# A nanobody against guanylate kinase, change by change

The starting design is a 115-residue nanobody (VHH) that sits across a helix, a strand and nearby loops of guanylate kinase from *Chlorobium luteolum*.

Target: MAEEIERVGRLVVFSAPSGTGKSTIARRVLERFPSMRFSVSATTRPMREGEVDGVNYHFLSKEDFESEIRNGGFIEHEFFFGNHYGTLLQKTREAMAQGTDLLLDLDVKGAMNLKKLFPDSSLLVFLAPPSMDVLKERLQSRKSEDEESLKLRLERARLELGFADRFDTVIINDTLEDAVEAVILAISNFLSTKQTT

Starting design: QVQLQESGGGLVQPGGSLRLSCAASGSISNIYLMGWYRQPPGKQREWVATILGGEIIVYADSVKGRFAISRDNAKNTVYLQMNDLKPEDTAVYYCNAVYNGVRSWGQGTQVTVSS

In silico complex, binder last:
Amino acid sequence: MAEEIERVGRLVVFSAPSGTGKSTIARRVLERFPSMRFSVSATTRPMREGEVDGVNYHFLSKEDFESEIRNGGFIEHEFFFGNHYGTLLQKTREAMAQGTDLLLDLDVKGAMNLKKLFPDSSLLVFLAPPSMDVLKERLQSRKSEDEESLKLRLERARLELGFADRFDTVIINDTLEDAVEAVILAISNFLSTKQTT
Amino acid sequence: QVQLQESGGGLVQPGGSLRLSCAASGSISNIYLMGWYRQPPGKQREWVATILGGEIIVYADSVKGRFAISRDNAKNTVYLQMNDLKPEDTAVYYCNAVYNGVRSWGQGTQVTVSS
């Protein structure tokens, strides 16, 4: 595997409660590490005009997606508004074999499973708000939601924060620039470490 | 970079109490995550409690209601108040912290609940 490639690609996983600013930080990371690629998810959603298979998503039939579920082919998967979404294990392995570093956006359970599969080749980063009060304020200001939906999102966020200690590192997104620099440092340190020691 | 030093372990009778302390040192201004793990005799290390920066607190089910984690941010010190101790709580208790993406562990302190 590594005989023809100087290094095997590594996995950087972000998890964060909704409203923590994860997508902004992810963009900044991809700008700083231009050879890093964002992981392409699989979906049963029909491809829309202008989308390209393997670029926007790996578009699968429902039958093929369900077959992959039965065969253990997903690092994680979920069902959302009538369609399946997931992270394909084989596509992840293929990118790593080619020496490509991947950035993945997974929920806390998916992150735990990825770490079991790739203990030495993965960095789990949990992005956290400074407090539940700040998270509540951010959720209220970004989208108008009814009170019940907001309550459910905050309850989900509290449960997700209970998993933070299982991650390799936890970064507070209070000041965006501080959070970006902390994430970049953690990734730089990880990428400079040999996979076996 | 963060160095952790536990204290407060010892021998106690069932039903008794102990308070563990863990001080973090080094050139640090804010440690977001601090917490406690324990390793019972002959078993794997297990999570006990975590406190996150905004004072979000999470406990393992086995200690909920009996243990209380707290933090003095000015001293970068985390505490574990252990009440109603049982023989099953006998373990080496380890402090941990995460600072600038790096997780650090203390050396551990022995807690023994006599039978």

Each chain is numbered sequentially, without an antibody numbering scheme. The binder's Leu33, Tyr37, Thr50, Asn96 and Arg103 surround the target's helical Asp165. CDR2 lies against target Met132, Leu161 and Gly162, while CDR1 and CDR3 reach the strand around Val170.

All structures and shifts in binding here are computed, and none has been checked by measurement. Each mutant is made from the working design, the best so far, and compared with it.

## Y32R + L33P

In CDR1, Tyr32 touches target Ala128, Pro129, Val170 and Ile172, and Leu33 touches Ala164, Asp165 and Val170. Does Y32R + L33P reduce predicted affinity?

Yes, it reduces it, and the mutant has no reliable pose. A charge may suit this largely nonpolar patch poorly, or proline may distort the loop.

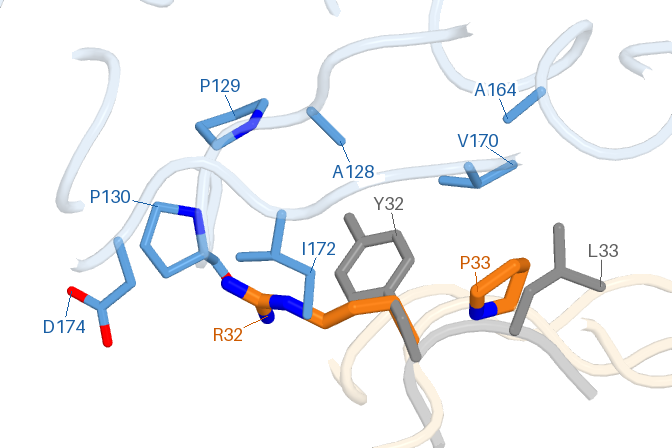
Y32R + L33P laid onto the earlier pose near target Pro129, Val170 and Ile172, with old side chains gray, new ones orange and target residues blue. Each close-up shows one of several predicted models, with close polar atoms joined by dashes; only those that persist from model to model count as bonds in the text.

## G101P + R103Y

In CDR3, Gly101's backbone hydrogen-bonds to target Thr169, while Arg103 forms a salt bridge with Asp165 and bonds to the backbone there and at Phe167. Does G101P + R103Y give better predicted affinity?

No, poorer affinity, and its placement is uncertain. Proline restricts the backbone and tyrosine is uncharged, but their effects cannot be separated.

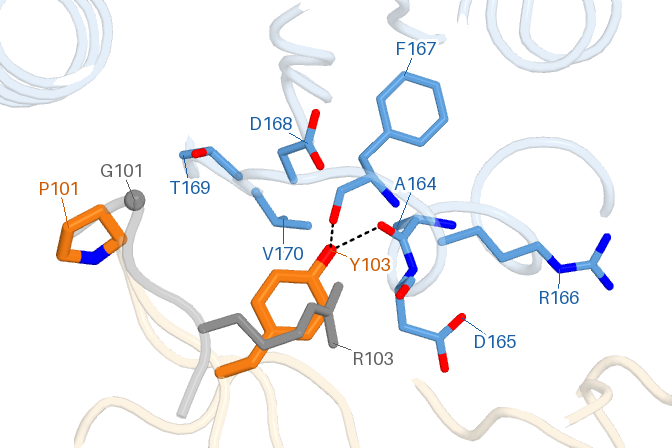
G101P + R103Y near target Asp165, Phe167 and Thr169.

## N30V

Asn30 in CDR1 makes no lasting contact with the target. Would N30V be a gain or a loss for predicted binding?

Neither one. Valine also stays clear, and although binder Tyr32 loses some contacts, the working design stands.

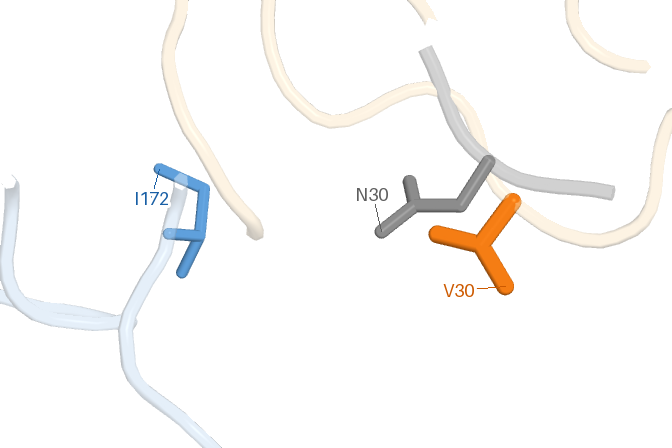
N30V with target Ile172.

## L52V

Leu52 in CDR2 only grazes target Leu161 and Ala164. Is predicted binding increased, decreased or unchanged by L52V?

Greatly increased, and this becomes the working design. Valine grazes the same residues, but binder Glu55 now meets target Met132 and forms a salt bridge with Arg158, which binder Ile56 also reaches. Despite two lost contacts elsewhere, the shorter side chain probably lets CDR2 settle better.

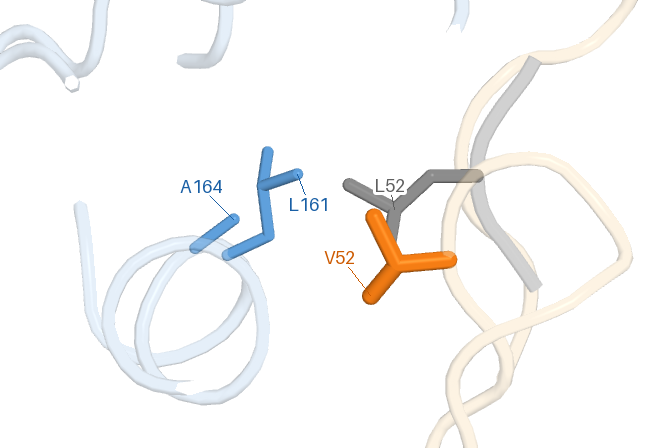
L52V beside target Leu161 and Ala164.

## V58S

Val58 in CDR2 rests on target Gly162. Does V58S lower the computed affinity?

Yes, it lowers it, even though serine hydrogen-bonds to Gly162's backbone. Glycine leaves the helix surface exposed, and a nonpolar cover may suit it better than a hydroxyl that must shed water.

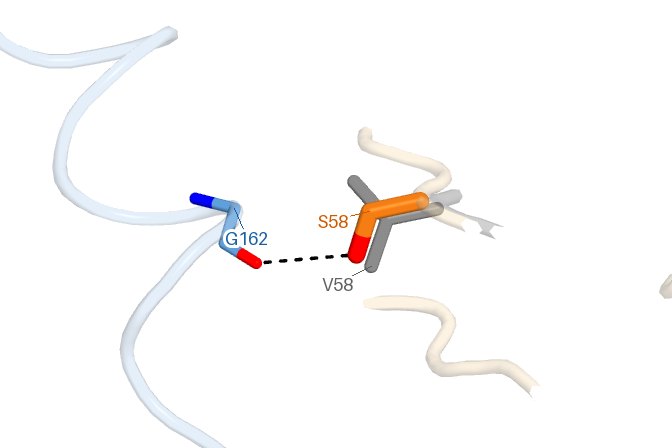
V58S beside target Gly162.

## V52I

Val52 lightly brushes target Leu161 and Ala164. Is V52I expected to bind better than the working design?

No, more weakly. Isoleucine reaches target Gly162, but binder Glu55 loses its salt bridge with Arg158. One extra carbon seems enough to disturb the loop's fit.

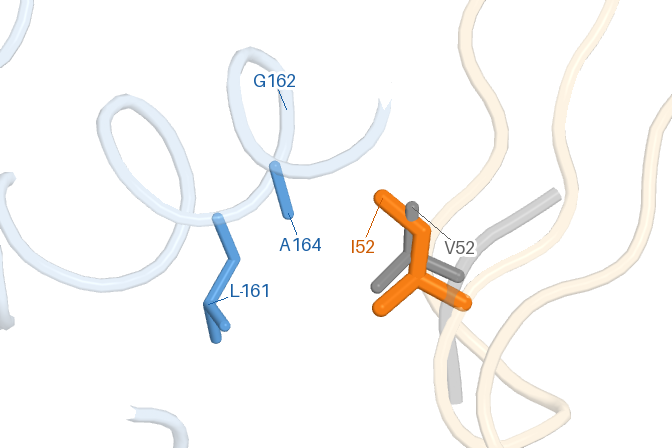
V52I near target Leu161, Gly162 and Ala164.

## V52Y + E55N

Val52 sits by target Leu161, and Glu55 touches Met132 and pairs with Arg158. Would V52Y + E55N be a predicted gain or loss?

A large loss, with no dependable pose. Tyrosine may crowd the helix and asparagine cannot form a salt bridge, so either could be responsible.

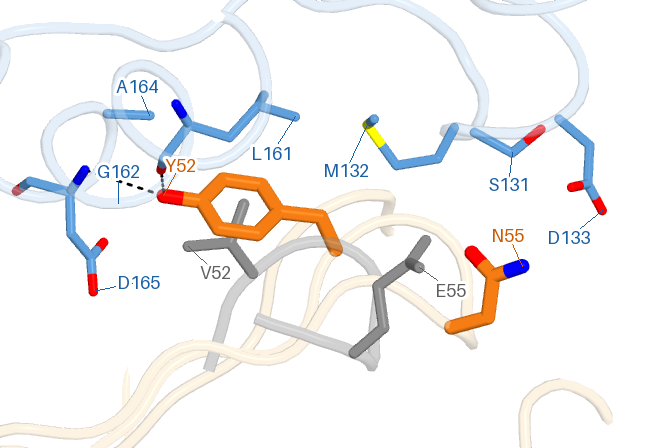
V52Y + E55N near target Met132, Leu161 and Ala164.

## N96Q

Asn96 in CDR3 is only just in contact with target Asp165. Does modelled binding rise, fall or hold with N96Q?

It falls. Glutamine offers the same amide on a longer arm and touches Asp165 just as lightly, so the contacts do not explain the drop.

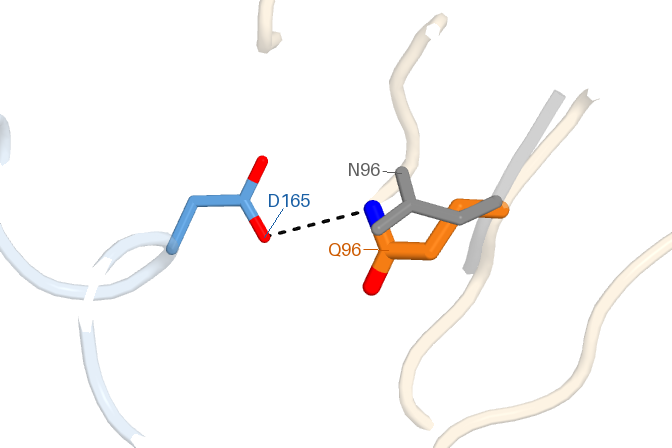
N96Q beside target Asp165.

## G53L

Gly53 in CDR2 has no persistent target contact. Does G53L weaken predicted binding?

No, it strengthens it, and the change is kept. Leucine lies against target Ser131 and Leu161. Covering this unused surface apparently outweighs binder Tyr32's lost contacts with Ala128 and Pro129.

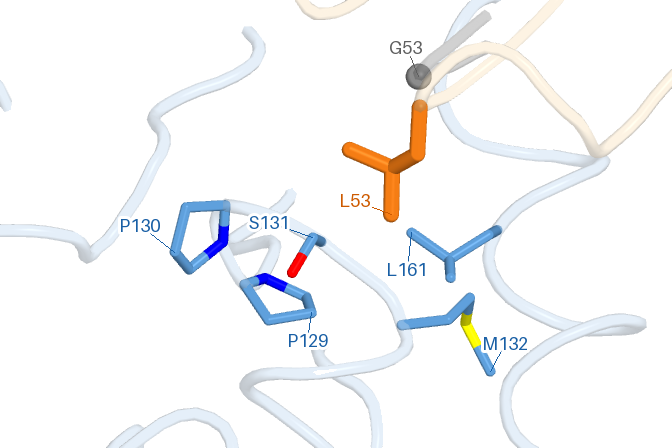
G53L near target Ser131, Met132 and Leu161.

## I56R

Ile56 in CDR2 nestles against target Met132 and Leu161. Does I56R improve the computed affinity?

No, affinity is far poorer, and no trustworthy pose emerges. Arginine likely fares badly because it brings a positive charge to a greasy patch beside target Arg158.

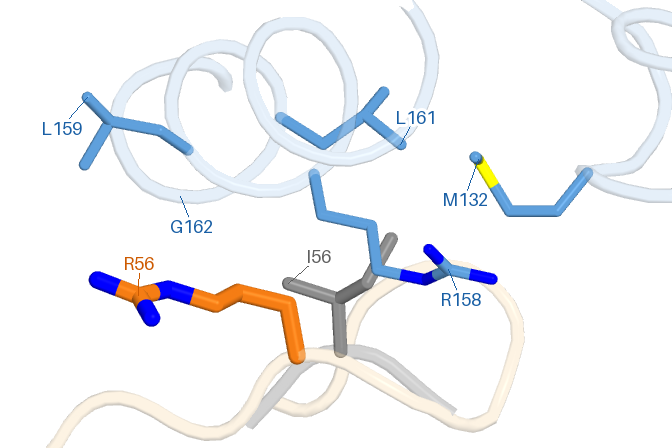
I56R near target Met132, Arg158 and Leu161.

## L53V + I56L

Leu53 touches target Ser131, Ile56 touches Met132, and both meet Leu161. Is L53V + I56L a gain or a loss for expected binding?

A loss. Val53 only skims target Pro130, Leu56 trades Met132 for Arg158, and binder Glu55 loses its salt bridge. Both replacements are nonpolar, so shape probably matters, though neither is tested alone.

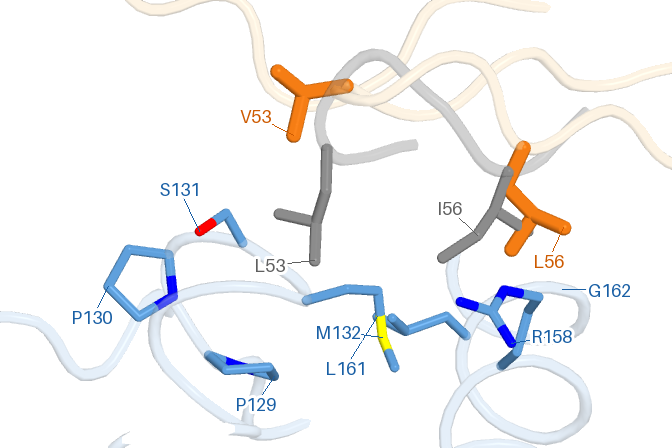
L53V + I56L near target Pro130, Met132, Arg158 and Leu161.

## V58A + G101S

Val58 covers target Gly162, and Gly101 now only brushes Thr169, Val170 and Ile171. Does V58A + G101S leave predicted binding higher, lower or unchanged?

Higher, and both changes carry forward. Ala58 still covers Gly162, while Ser101 presses on Ile171 and hydrogen-bonds to Ile172's backbone. Binder Asn96 also regains its bond to Asp165. The new hold on the strand is a plausible cause, but the credit belongs to the pair.

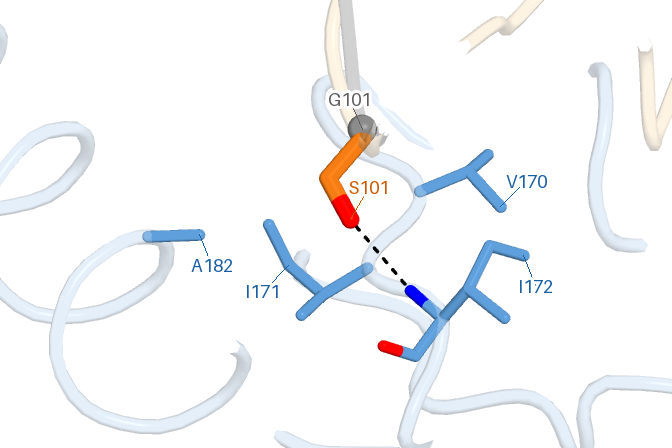
G101S near target Val170, Ile171 and Ile172.

## A58L

Ala58 lies on target Gly162. Does A58L cost any predicted affinity?

No, it stays about the same, and alanine remains. Leucine adds target Phe163, but binder Leu53 slips off Met132 and Leu161, so gains and losses may cancel.

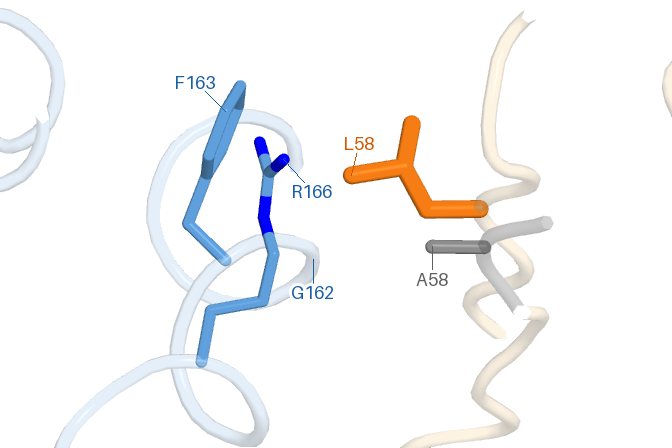
A58L near target Gly162 and Phe163.

## I28T + N100K

Neither Ile28 in CDR1 nor Asn100 in CDR3 steadily touches the target. Does I28T + N100K give better modelled affinity?

No, about equal affinity. The replacements also stay off the target, which probably explains why they are tolerated.

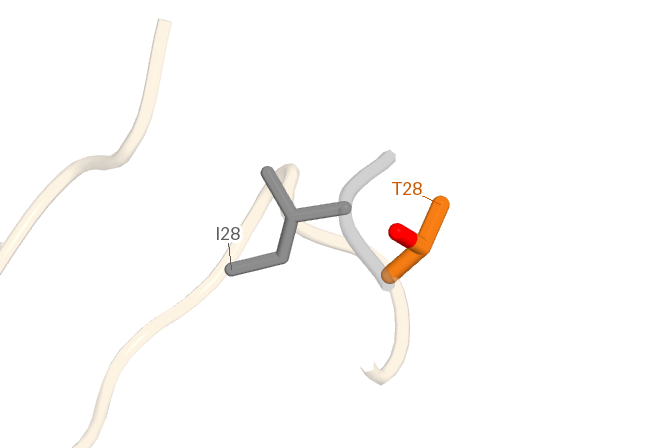
I28T, with no target residue close enough to draw.

## L33P + V52L

Leu33 contacts target Ala164 and Asp165, and Val52 now sits against Leu161. Would L33P + V52L help or hurt predicted binding?

It hurts greatly. Pro33 touches Asp165 and Val170 but not Ala164, and Leu52 keeps Leu161 while binder Leu53 loses Met132. Undoing the favorable L52V likely contributes, and proline may add to the damage.

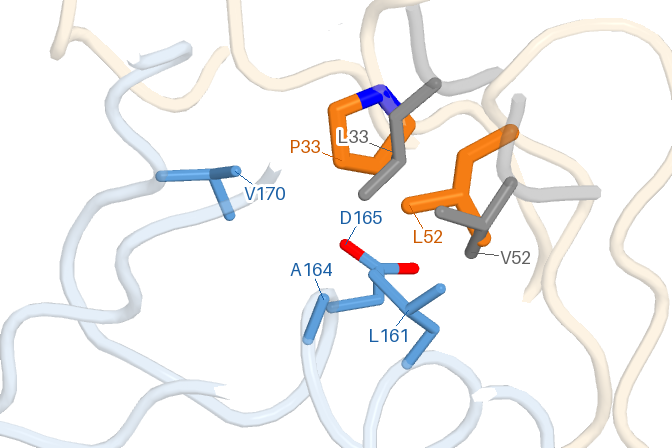
L33P + V52L near target Leu161, Ala164, Asp165 and Val170.

## R103H

Arg103 forms a salt bridge with target Asp165 and bonds to the backbone of Asp165 and Phe167. Is computed binding increased, decreased or unchanged by R103H?

About unchanged, so arginine stays. Histidine only grazes Asp165, Phe167 and Asp168, while binder Tyr32 regains Ala128 and Pro129. Arginine's bonds look replaceable here.

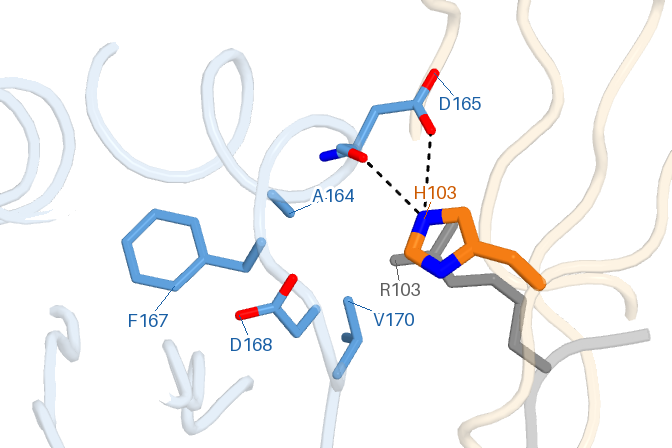
R103H near target Asp165, Phe167 and Asp168.

## What does this target want from a binder?

The best design carries L52V + G53L + V58A + G101S. It has a confidently modelled interface and is predicted to bind far better than the start.

Final design: QVQLQESGGGLVQPGGSLRLSCAASGSISNIYLMGWYRQPPGKQREWVATIVLGEIIAYADSVKGRFAISRDNAKNTVYLQMNDLKPEDTAVYYCNAVYNSVRSWGQGTQVTVSS

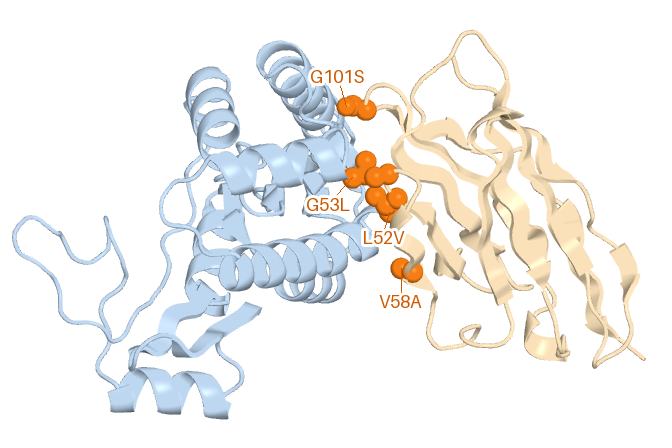
The final complex, with the target pale blue, the binder pale orange and side chains that differ from the start as orange spheres.

The predictions favor a closely fitted, mostly nonpolar CDR2. That means a compact valine at binder position 52, with Leu53 and Ile56 covering target Met132 and Leu161, and acidic Glu55 facing Arg158. Position 58 accepts nonpolar side chains of differing size over target Gly162.

Target Asp165 takes hydrogen bonds from binder Tyr37, Thr50, Asn96 and Arg103, with Leu33 and Trp47 alongside, although histidine does about as well at 103. Along the target's strand, binder Tyr32 and Val98 provide packing and the small, polar Ser101 bonds to the backbone.

The predictions disfavor side chains larger than valine at 52, arginine at 56, serine at 58 and glutamine at 96. Proline at 33 or 101 is suspect, though it appears only in paired changes. The substitutions tried away from the interface, at 28, 30 and 100, make little predicted difference.